# Computed binder design against a discoidin domain-containing protein

The target is a discoidin domain-containing protein from Schizophora, and the sequence shown may be one domain of it.

Target sequence: GIISYSIPKGVQRGIEIDLSDKSYDGHEDDERYVEGLGQLVDGQKGKDNFRLDQGFGKGYEWVGWRNDTPNLLGRPIEITFEFDGVRNFSAVIIHTSNMFIKDVQVFVRAKVFFSIGGRQYIGEPVQFSYMPDTMLDHARDVTIKLHHRLGRYLQLHLYFAARWLMLSEITFISGKNGGKRNRT

Starting binder, a 72-residue minibinder: SERERRREELARLIKMFYEVLDIFVDTYEELTKAIRSGASREEIEELSELLASAGRAIKQAYREIIEEIRAM

The predicted pose of the binder on its target:
């Protein structure tokens, strides 16, 4: 399974919607959450209308970022995952919000880098482009095929299409020992 | 101690190197079996992709080991 993930610290949207990964159980280092787990791997997907979530508060299942946050200016969202062993990755499934009128869109592009020791992410990343959806306002799963790349560490780069990027769950389709799939 | 931490990190990297090497050898054996048994084109292509991935992972793990040695 996943030992930890690291993300840039999420933000608030207005005064009522906390997109900061509130349940994250690690700690903050240099504007990033590190050494913990939170909403992105808790098995709970956010609702289509993130403003009407009645569960744990508005936006609780969603983690979100603005493209003009000072530590993110001009850069993709970088998410690093550490696993409990070397894995054979078939796919990653990213649950993300698309609500065009509210300036929230699925990422326009993604790059996925792999590492064995976590020291270097050298080599050709898996690249993915998403066709913008200006019509349908619902959350969706975006699946990126990973072509049996191996890694114990994985770094996901997500490029903004709009002011806001919001994620609620990231699921890896992977296997140990040369082929068996294991949901993380 | 710092020396102990560096030695433990090198051992960790070497262990991971052998882990990807095992994946490579196992995949090679599975690919060979699949070819001999007349497996589907799709199965052979998937095993070939995995074998290539394992080879690249070996090289990456080796580079991480070398960099740790240089830092010692």
């Amino acid at each position: 399974g996943i030992i930890s993930y690291s993300i840039p610290k999420g933000v608030q949207r207005g005064i009522e919607i906390d997109l900061s990964d509130k349940s994250y159980d690690g700690h903050e280092d240099d504007e990033r959450y590190v050494e913990g787990l939170g909403q992105l791997v808790d098995g709970q997907k956010g609702k289509d209308n993130f403003r009407l979530d009645q569960g744990f508060g508005k936006g609780y299942e969603w983690v979100g970022w603005r493209n003009d946050t000072p530590n993110l200016l001009g850069r993709p969202i970088e998410i690093t995952f550490e696993f409990d062993g070397v894995r054979n990755f078939s796919a990653v499934i990213i649950h993300t919000s698309n609500m065009f009128i509210k300036d929230v869109q699925v990422f326009v592009r993604a790059k996925v880098f792999f590492s064995i020791g976590g020291r270097q992410y050298i080599g050709e990343p898996v690249q993915f482009s998403y066709m913008p959806d200006t019509m349908l306002d619902h959350a969706r799963d975006v699946t990126i095929k990973l072509h049996h790349r191996l890694g114990r560490y994985l770094q996901l780069h997500l490029y903004f299409a709009a002011r806001w990027l919001m994620l609620s769950e990231i699921t890896f389709i992977s296997g140990k020992n040369g082929g068996k799939r294991n949901r993380t | 101690s710092e020396r102990e931490r560096r030695r433990e990190e090198l051992a960790r990297l070497i262990k991971m190197f052998y882990e990807v090497l095992d994946i490579f050898v196992d995949t090679y054996e599975e690919l060979t079996k699949a070819i001999r048994s007349g497996a589907s084109r799709e199965e052979i292509e998937e095993l070939s992709e995995l074998l290539a991935s394992a080879g690249r992972a070996i090289k990456q793990a080796y580079r991480e080991i070398i960099e740790e040695i240089r830092a010692m």

Structures and outcomes here are computed, not measured: each reported effect rests on how a structure prediction model scores the interface.

## The Gly117–Gln120 loop and its neighbors

Round 1 tests Leu13Arg + Glu64Phe, one mutation on each binder helix. The pair is a poorer predicted binder than the starting design, which remains the working design. Binder Glu64, on helix 2, hydrogen-bonds to target Ser115 and to the backbone of Gly117, Arg119 and Gln120; Phe64 keeps only contact with Gly117. Arg13 finds no lasting partner, and binder Glu9 loses its salt bridge with target Arg119. Phenylalanine's side chain cannot hydrogen-bond, which probably contributes, though the two mutations are not separated.

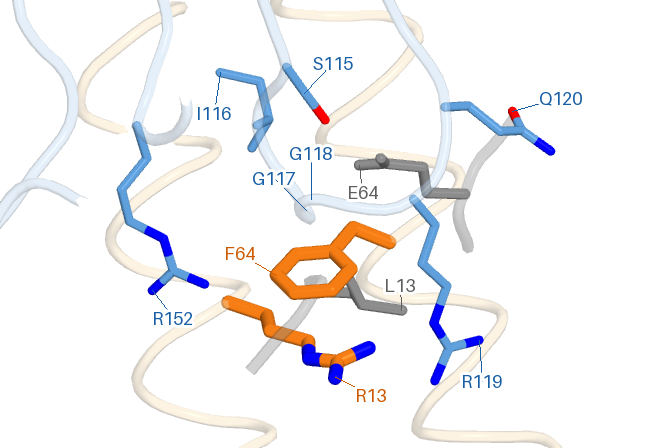
Leu13Arg + Glu64Phe beside target residues Ser115, Gly117, Arg119 and Gln120, with old side chains gray, new ones orange and the target's residues blue. Each close-up shows one of several predicted models, with close polar atoms joined by dashes; some don't hold up in repeat predictions, and the text doesn't count them.

Round 2 tests Arg12Met, on helix 1. The change leaves predicted binding about level, and the working design is kept. Arg12 hydrogen-bonds to the backbone of target Gly117 and to target Tyr153; Met12 gives up both and only grazes target Arg152. The contacts do not show what makes up for this, but those two bonds seem to matter little here.

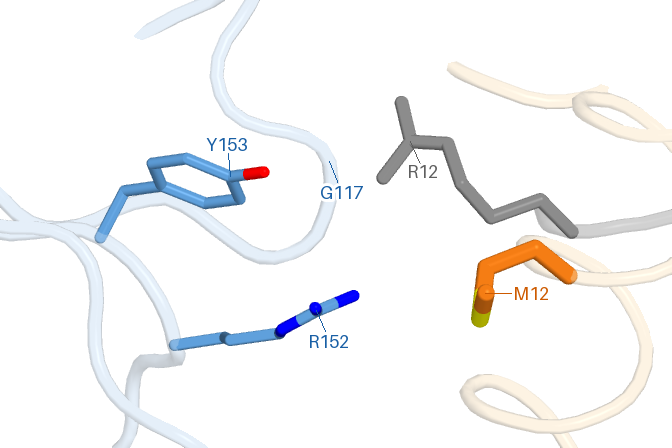
Arg12Met, shown with target residues Gly117, Arg152 and Tyr153.

Round 3 tests Arg12Trp + Glu67Leu. This version is a poorer predicted binder, so the working design stands. Trp12 lies against target Arg152 but loses the same two hydrogen bonds as Met12. On helix 2, Glu67 hydrogen-bonds to target Gln120, while Leu67 can only rest against it. A nonpolar side chain facing a polar glutamine may be part of the cost, but the bulky tryptophan could equally be responsible.

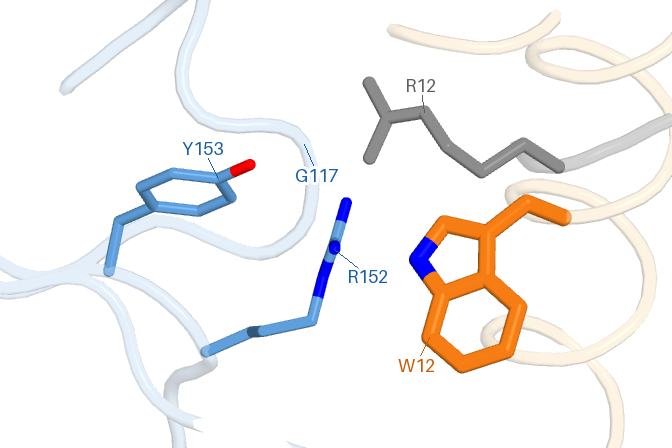
Arg12Trp, shown with target residues Gly117, Arg152 and Tyr153.

## Around Val86 and Leu150

Round 4 tests Glu19Met, on helix 1. Alone, it is a poorer predicted binder than the working design, which does not change. Glu19 touches target Val86 and hydrogen-bonds to its backbone; Met19 keeps the touch and loses the bond. Binder Ile23 also loses Val86, and binder Leu50 loses target Asn88. The missing hydrogen bond is a possible reason, but not a sufficient one, since Arg12Met loses it too at no predicted cost.

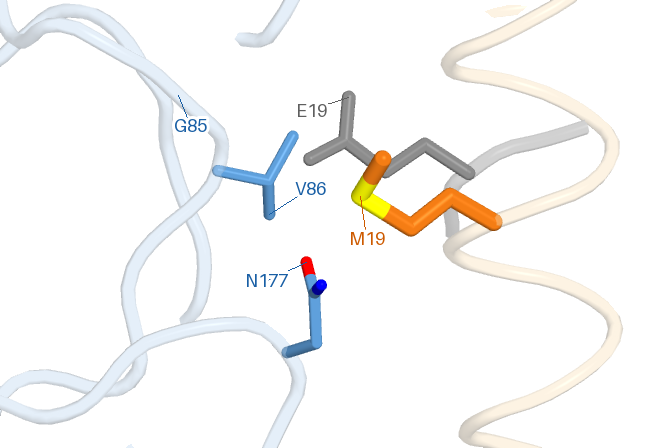
Glu19Met, shown with target residues Gly85, Val86 and Asn177.

Round 5 tests Ile23Tyr + Glu64Ala. Together they give a poorer predicted binder, and the working design carries on unaltered. Ile23, on helix 1, sits against target Val86 and Leu150. Tyr23 keeps Leu150, adds Asn177 and hydrogen-bonds to Asn88, but leaves Val86. Ala64 is too small and nonpolar to replace the hydrogen bonds of Glu64. The whole binder also shifts in the model, so the loss cannot be assigned to either mutation.

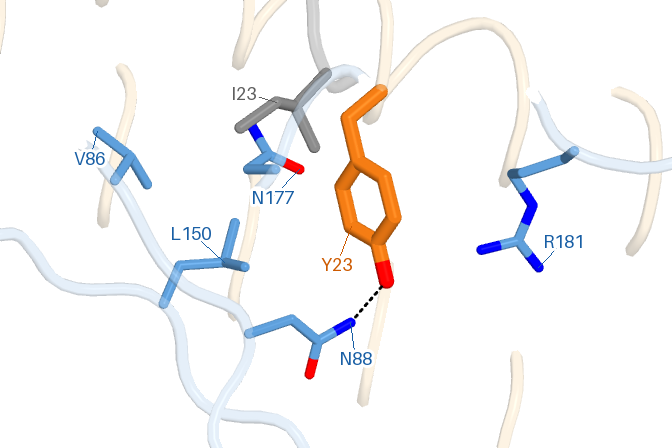
Ile23Tyr, shown with target residues Val86, Asn88, Leu150 and Asn177.

## Gln120 and Arg119

Round 6 tests Glu67Thr, on helix 2. Predicted binding is about the same, and the working design is retained. Thr67 still hydrogen-bonds to target Gln120, as Glu67 does. A shorter, uncharged but polar side chain therefore seems enough at this position.

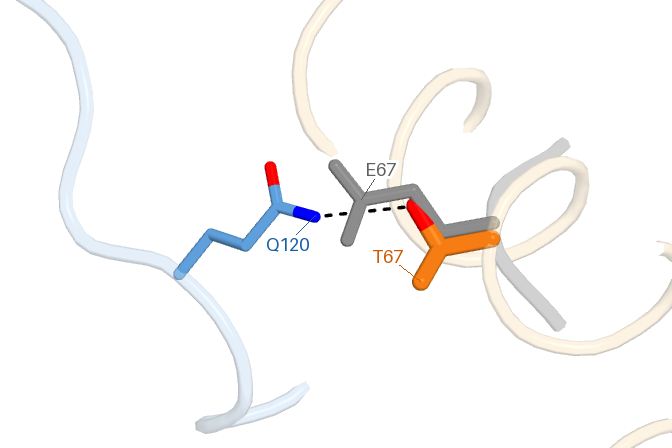
Glu67Thr, shown with target residue Gln120.

Round 7 tests Glu9Tyr, near the start of helix 1. It is a better predicted binder and becomes the new working design. Glu9 forms a salt bridge with target Arg119. Tyr9 gives that up, but lies against Gly117 and Arg119 and hydrogen-bonds to the backbone of Gly117. An aromatic ring can sit favorably against a positively charged arginine, which may explain the gain; binder Glu68 still supplies a salt bridge to Arg119. Some neighboring bonds disappear, including those of Arg12 to Gly117 and Tyr153.

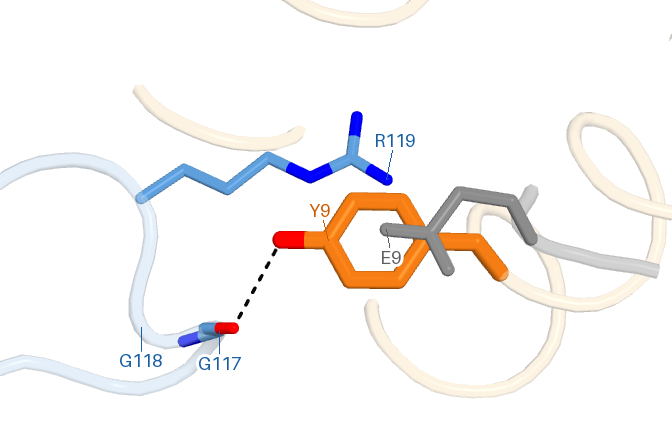
Glu9Tyr, shown with target residues Gly117, Gly118 and Arg119.

## The Ile116–Leu150 patch and Arg152

Round 8 tests Ala57Ser, on helix 2. This small change makes a poorer predicted binder, and the working design keeps Ala57. Both side chains touch target Leu150, and no other contact changes. The likely reason is polarity: serine brings a hydroxyl group to a nonpolar neighbor.

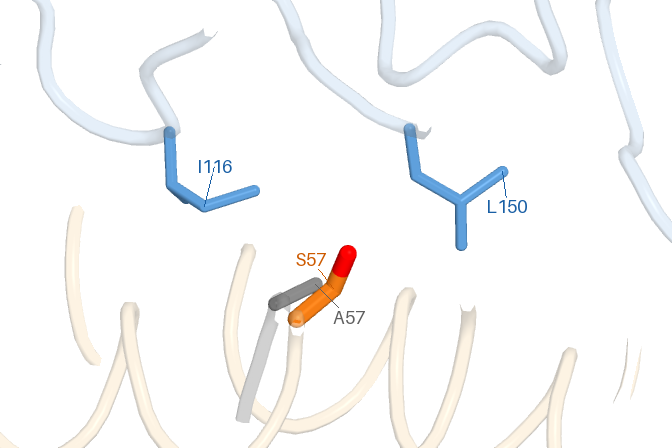
Ala57Ser, shown with target residues Ile116 and Leu150.

Round 9 tests Met16Asp + Arg56Glu. The pair is a far better predicted binder and is carried forward as the working design. On helix 1, Met16 touches target Val86, Ile116 and Arg152; Asp16 keeps all three neighbors and forms a salt bridge with Arg152. On helix 2, Arg56 lies close to target Arg149, a like charge, whereas Glu56 makes no lasting contact. Binder Arg12 also gains a salt bridge with target Glu82. Better-matched charges are the probable theme, but how much each mutation contributes is unknown.

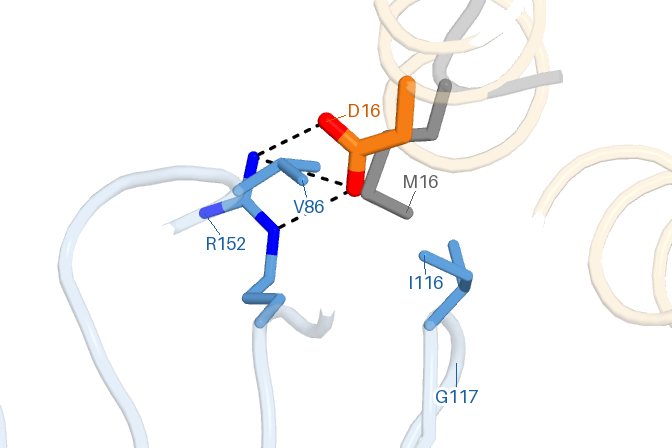
Met16Asp, shown with target residues Val86, Ile116, Gly117 and Arg152.

Round 10 tests Val20Leu, on helix 1. Nothing much changes in predicted binding, and the working design stays put. Val20 touches target Val86, while Leu20 reaches Ile116 instead. One nonpolar contact replaces another, which fits the level result.

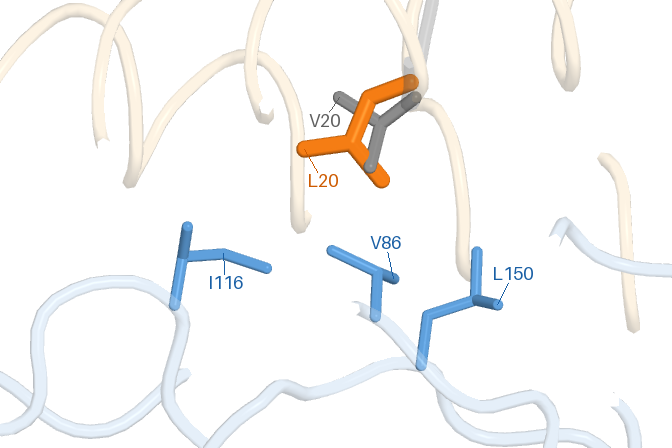
Val20Leu, shown with target residues Val86, Ile116 and Leu150.

## Val86 again, and the His148 side

Round 11 returns to Glu19Met, now in the changed background. This time it is about equal in predicted binding, and the working design keeps Glu19. Glutamate and methionine both touch target Val86 and Asn177. Glu19 no longer has its hydrogen bond to the Val86 backbone in this background, so methionine has less to lose, which may be why the earlier penalty is absent.

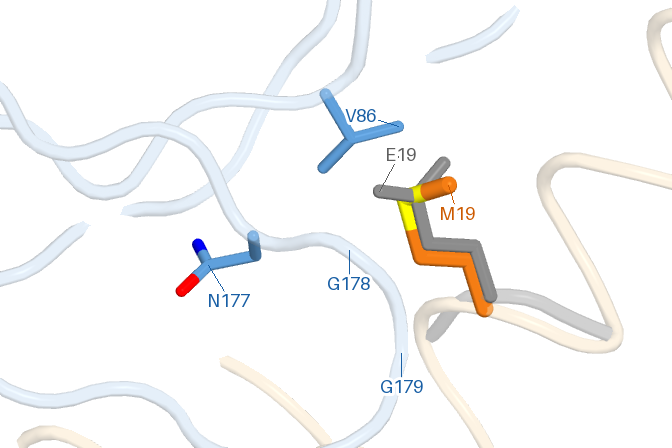
Glu19Met, shown with target residues Val86, Asn177 and Gly178.

Round 12 tests Leu50Gln + Ala61Leu, both on helix 2. The result is a poorer predicted binder, and neither mutation is kept. Leu50 touches target His148 and Leu150; Gln50 retains only His148. Leu61 still meets Ile116, as Ala61 does, but binder Ala57 loses Leu150. Polar glutamine is a weaker match for Leu150, though the larger side chain at 61 may also do harm.

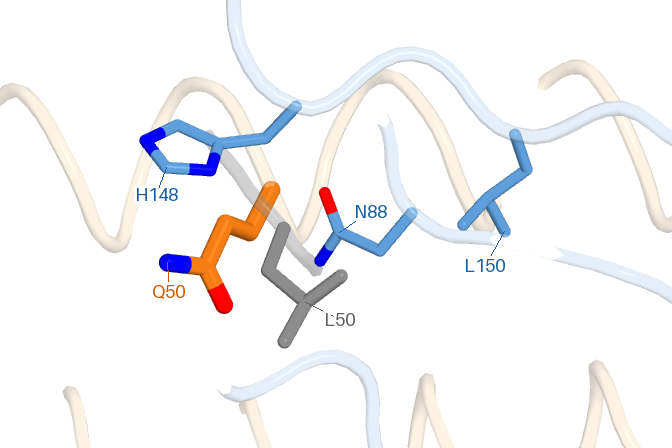
Leu50Gln, shown with target residues Asn88, His148 and Leu150.

## Arg152 and Gln120 together

Round 13 tests Asp16Tyr + Glu67Tyr. The double mutant is a far poorer predicted binder, and the working design is unchanged. Tyr16 hydrogen-bonds to target Arg152 but cannot replace the salt bridge of Asp16, and it no longer touches Val86. Tyr67 trades a hydrogen bond with Gln120 for simple contact. Binder Arg12 also loses its salt bridge with Glu82. Removing a negative charge beside Arg152 is a plausible cause, but the pair leaves the shares unresolved.

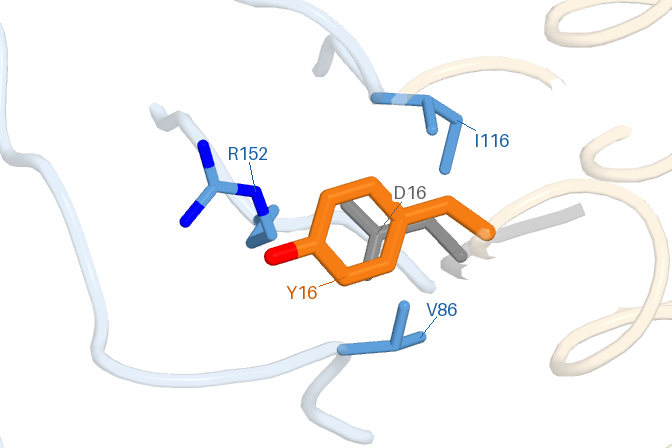
Asp16Tyr, shown with target residues Val86, Ile116 and Arg152.

## Val86, Leu150 and His148

Round 14 tests Glu19Ile + Ala57Met. The combination is roughly as good a predicted binder, so the working design holds. Ile19 keeps target Val86 but not Asn177. Met57 touches Ile116 and Leu150, as Ala57 does, and adds Ser115. A larger nonpolar side chain appears tolerable at position 57, at least alongside Ile19.

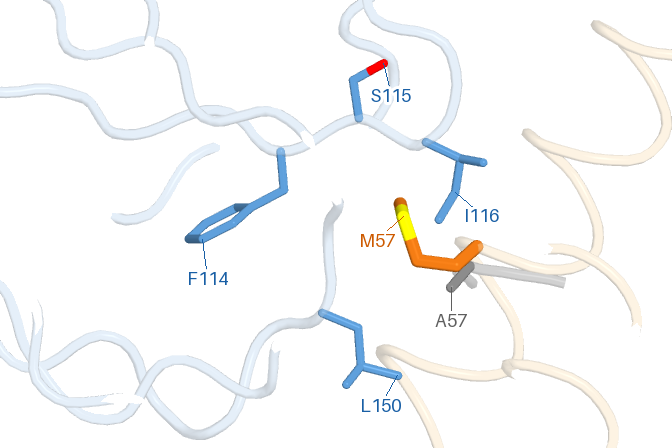
Ala57Met, shown with target residues Phe114, Ser115, Ile116 and Leu150.

Round 15 tests Glu46Asp, on helix 2. Predicted binding again comes out about even, and Glu46 remains in the working design. Glu46 rests against target His148, which the shorter Asp46 hardly reaches. This contact seems to carry little weight.

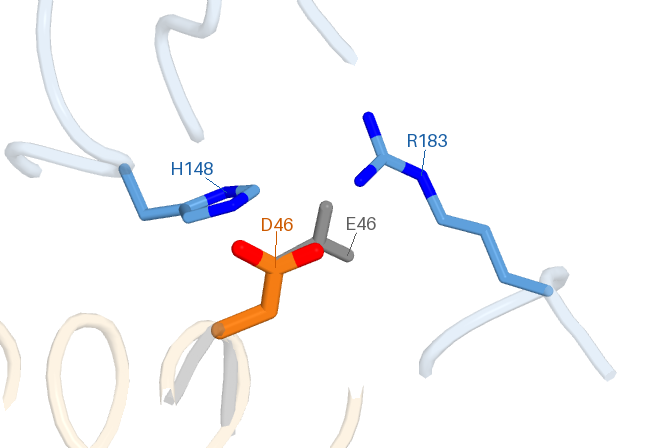
Glu46Asp, shown with target residues His148 and Arg183.

## The Ser115–Gln120 stretch

Round 16 tests Gln60Thr + Glu64Tyr, both on helix 2. The two make a poorer predicted binder, and the working design is left as it is. Gln60 touches target Ser115 and hydrogen-bonds to the backbone of Gln120; the shorter Thr60 has only a slight contact with Ile116. Tyr64 gains bonds to Ser115 and to the backbone of Arg119 and Gln120, yet loses the one to the Gly117 backbone. The new bonds do not explain the decline, so the loss of Gln60 may matter, though this is untested alone.

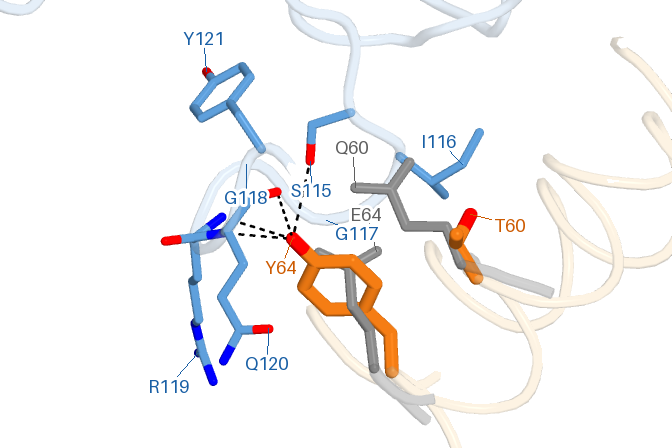
Gln60Thr + Glu64Tyr, shown with target residues Ser115, Gly117, Arg119 and Gln120.

## What this target wants from a binder

The best design overall is the one from round 9. It carries Glu9Tyr, Met16Asp and Arg56Glu, and is a far better predicted binder than the start.

Final binder: SERERRREYLARLIKDFYEVLDIFVDTYEELTKAIRSGASREEIEELSELLASAGEAIKQAYREIIEEIRAM

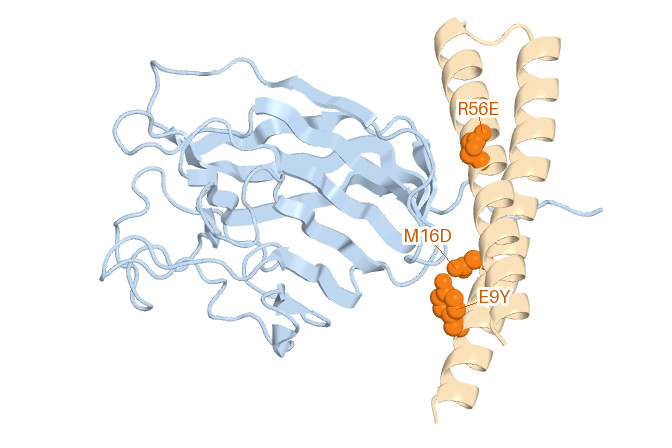
The whole final complex, with the target pale blue, the binder pale orange and the side chains that differ from the start as orange spheres.

The predictions favor charges that answer the target's arginines. Binder position 16 appears to want a negative side chain facing Arg152, and positive charge at position 56, near Arg149, looks best avoided; both lessons rest on paired mutations. Position 9 favors tyrosine, set against Gly117 and Arg119, and this mutation is isolated.

Against the target's Ile116 and Leu150, small or nonpolar side chains suit position 57, where serine alone is unfavorable. Leucine is the safer choice at 50, and either valine or leucine serves at 20. Ile23 is best kept, although its only replacement is tested alongside Glu64Ala.

Along the Ser115–Gln120 stretch, Glu64 is worth keeping: phenylalanine, alanine and tyrosine all appear in poorer predicted binders, but always with a second mutation. Position 67 seems to need a side chain that can hydrogen-bond to Gln120. Threonine is enough, while leucine and tyrosine, which lose that bond, occur only in poorer pairs. Gln60 also merits caution.

Positions 19 and 46 are more forgiving, though Glu19Met shows that the background can change the answer. Arg12 tolerates methionine in the starting design, but its later salt bridge with Glu82 is a reason to retest before replacing it.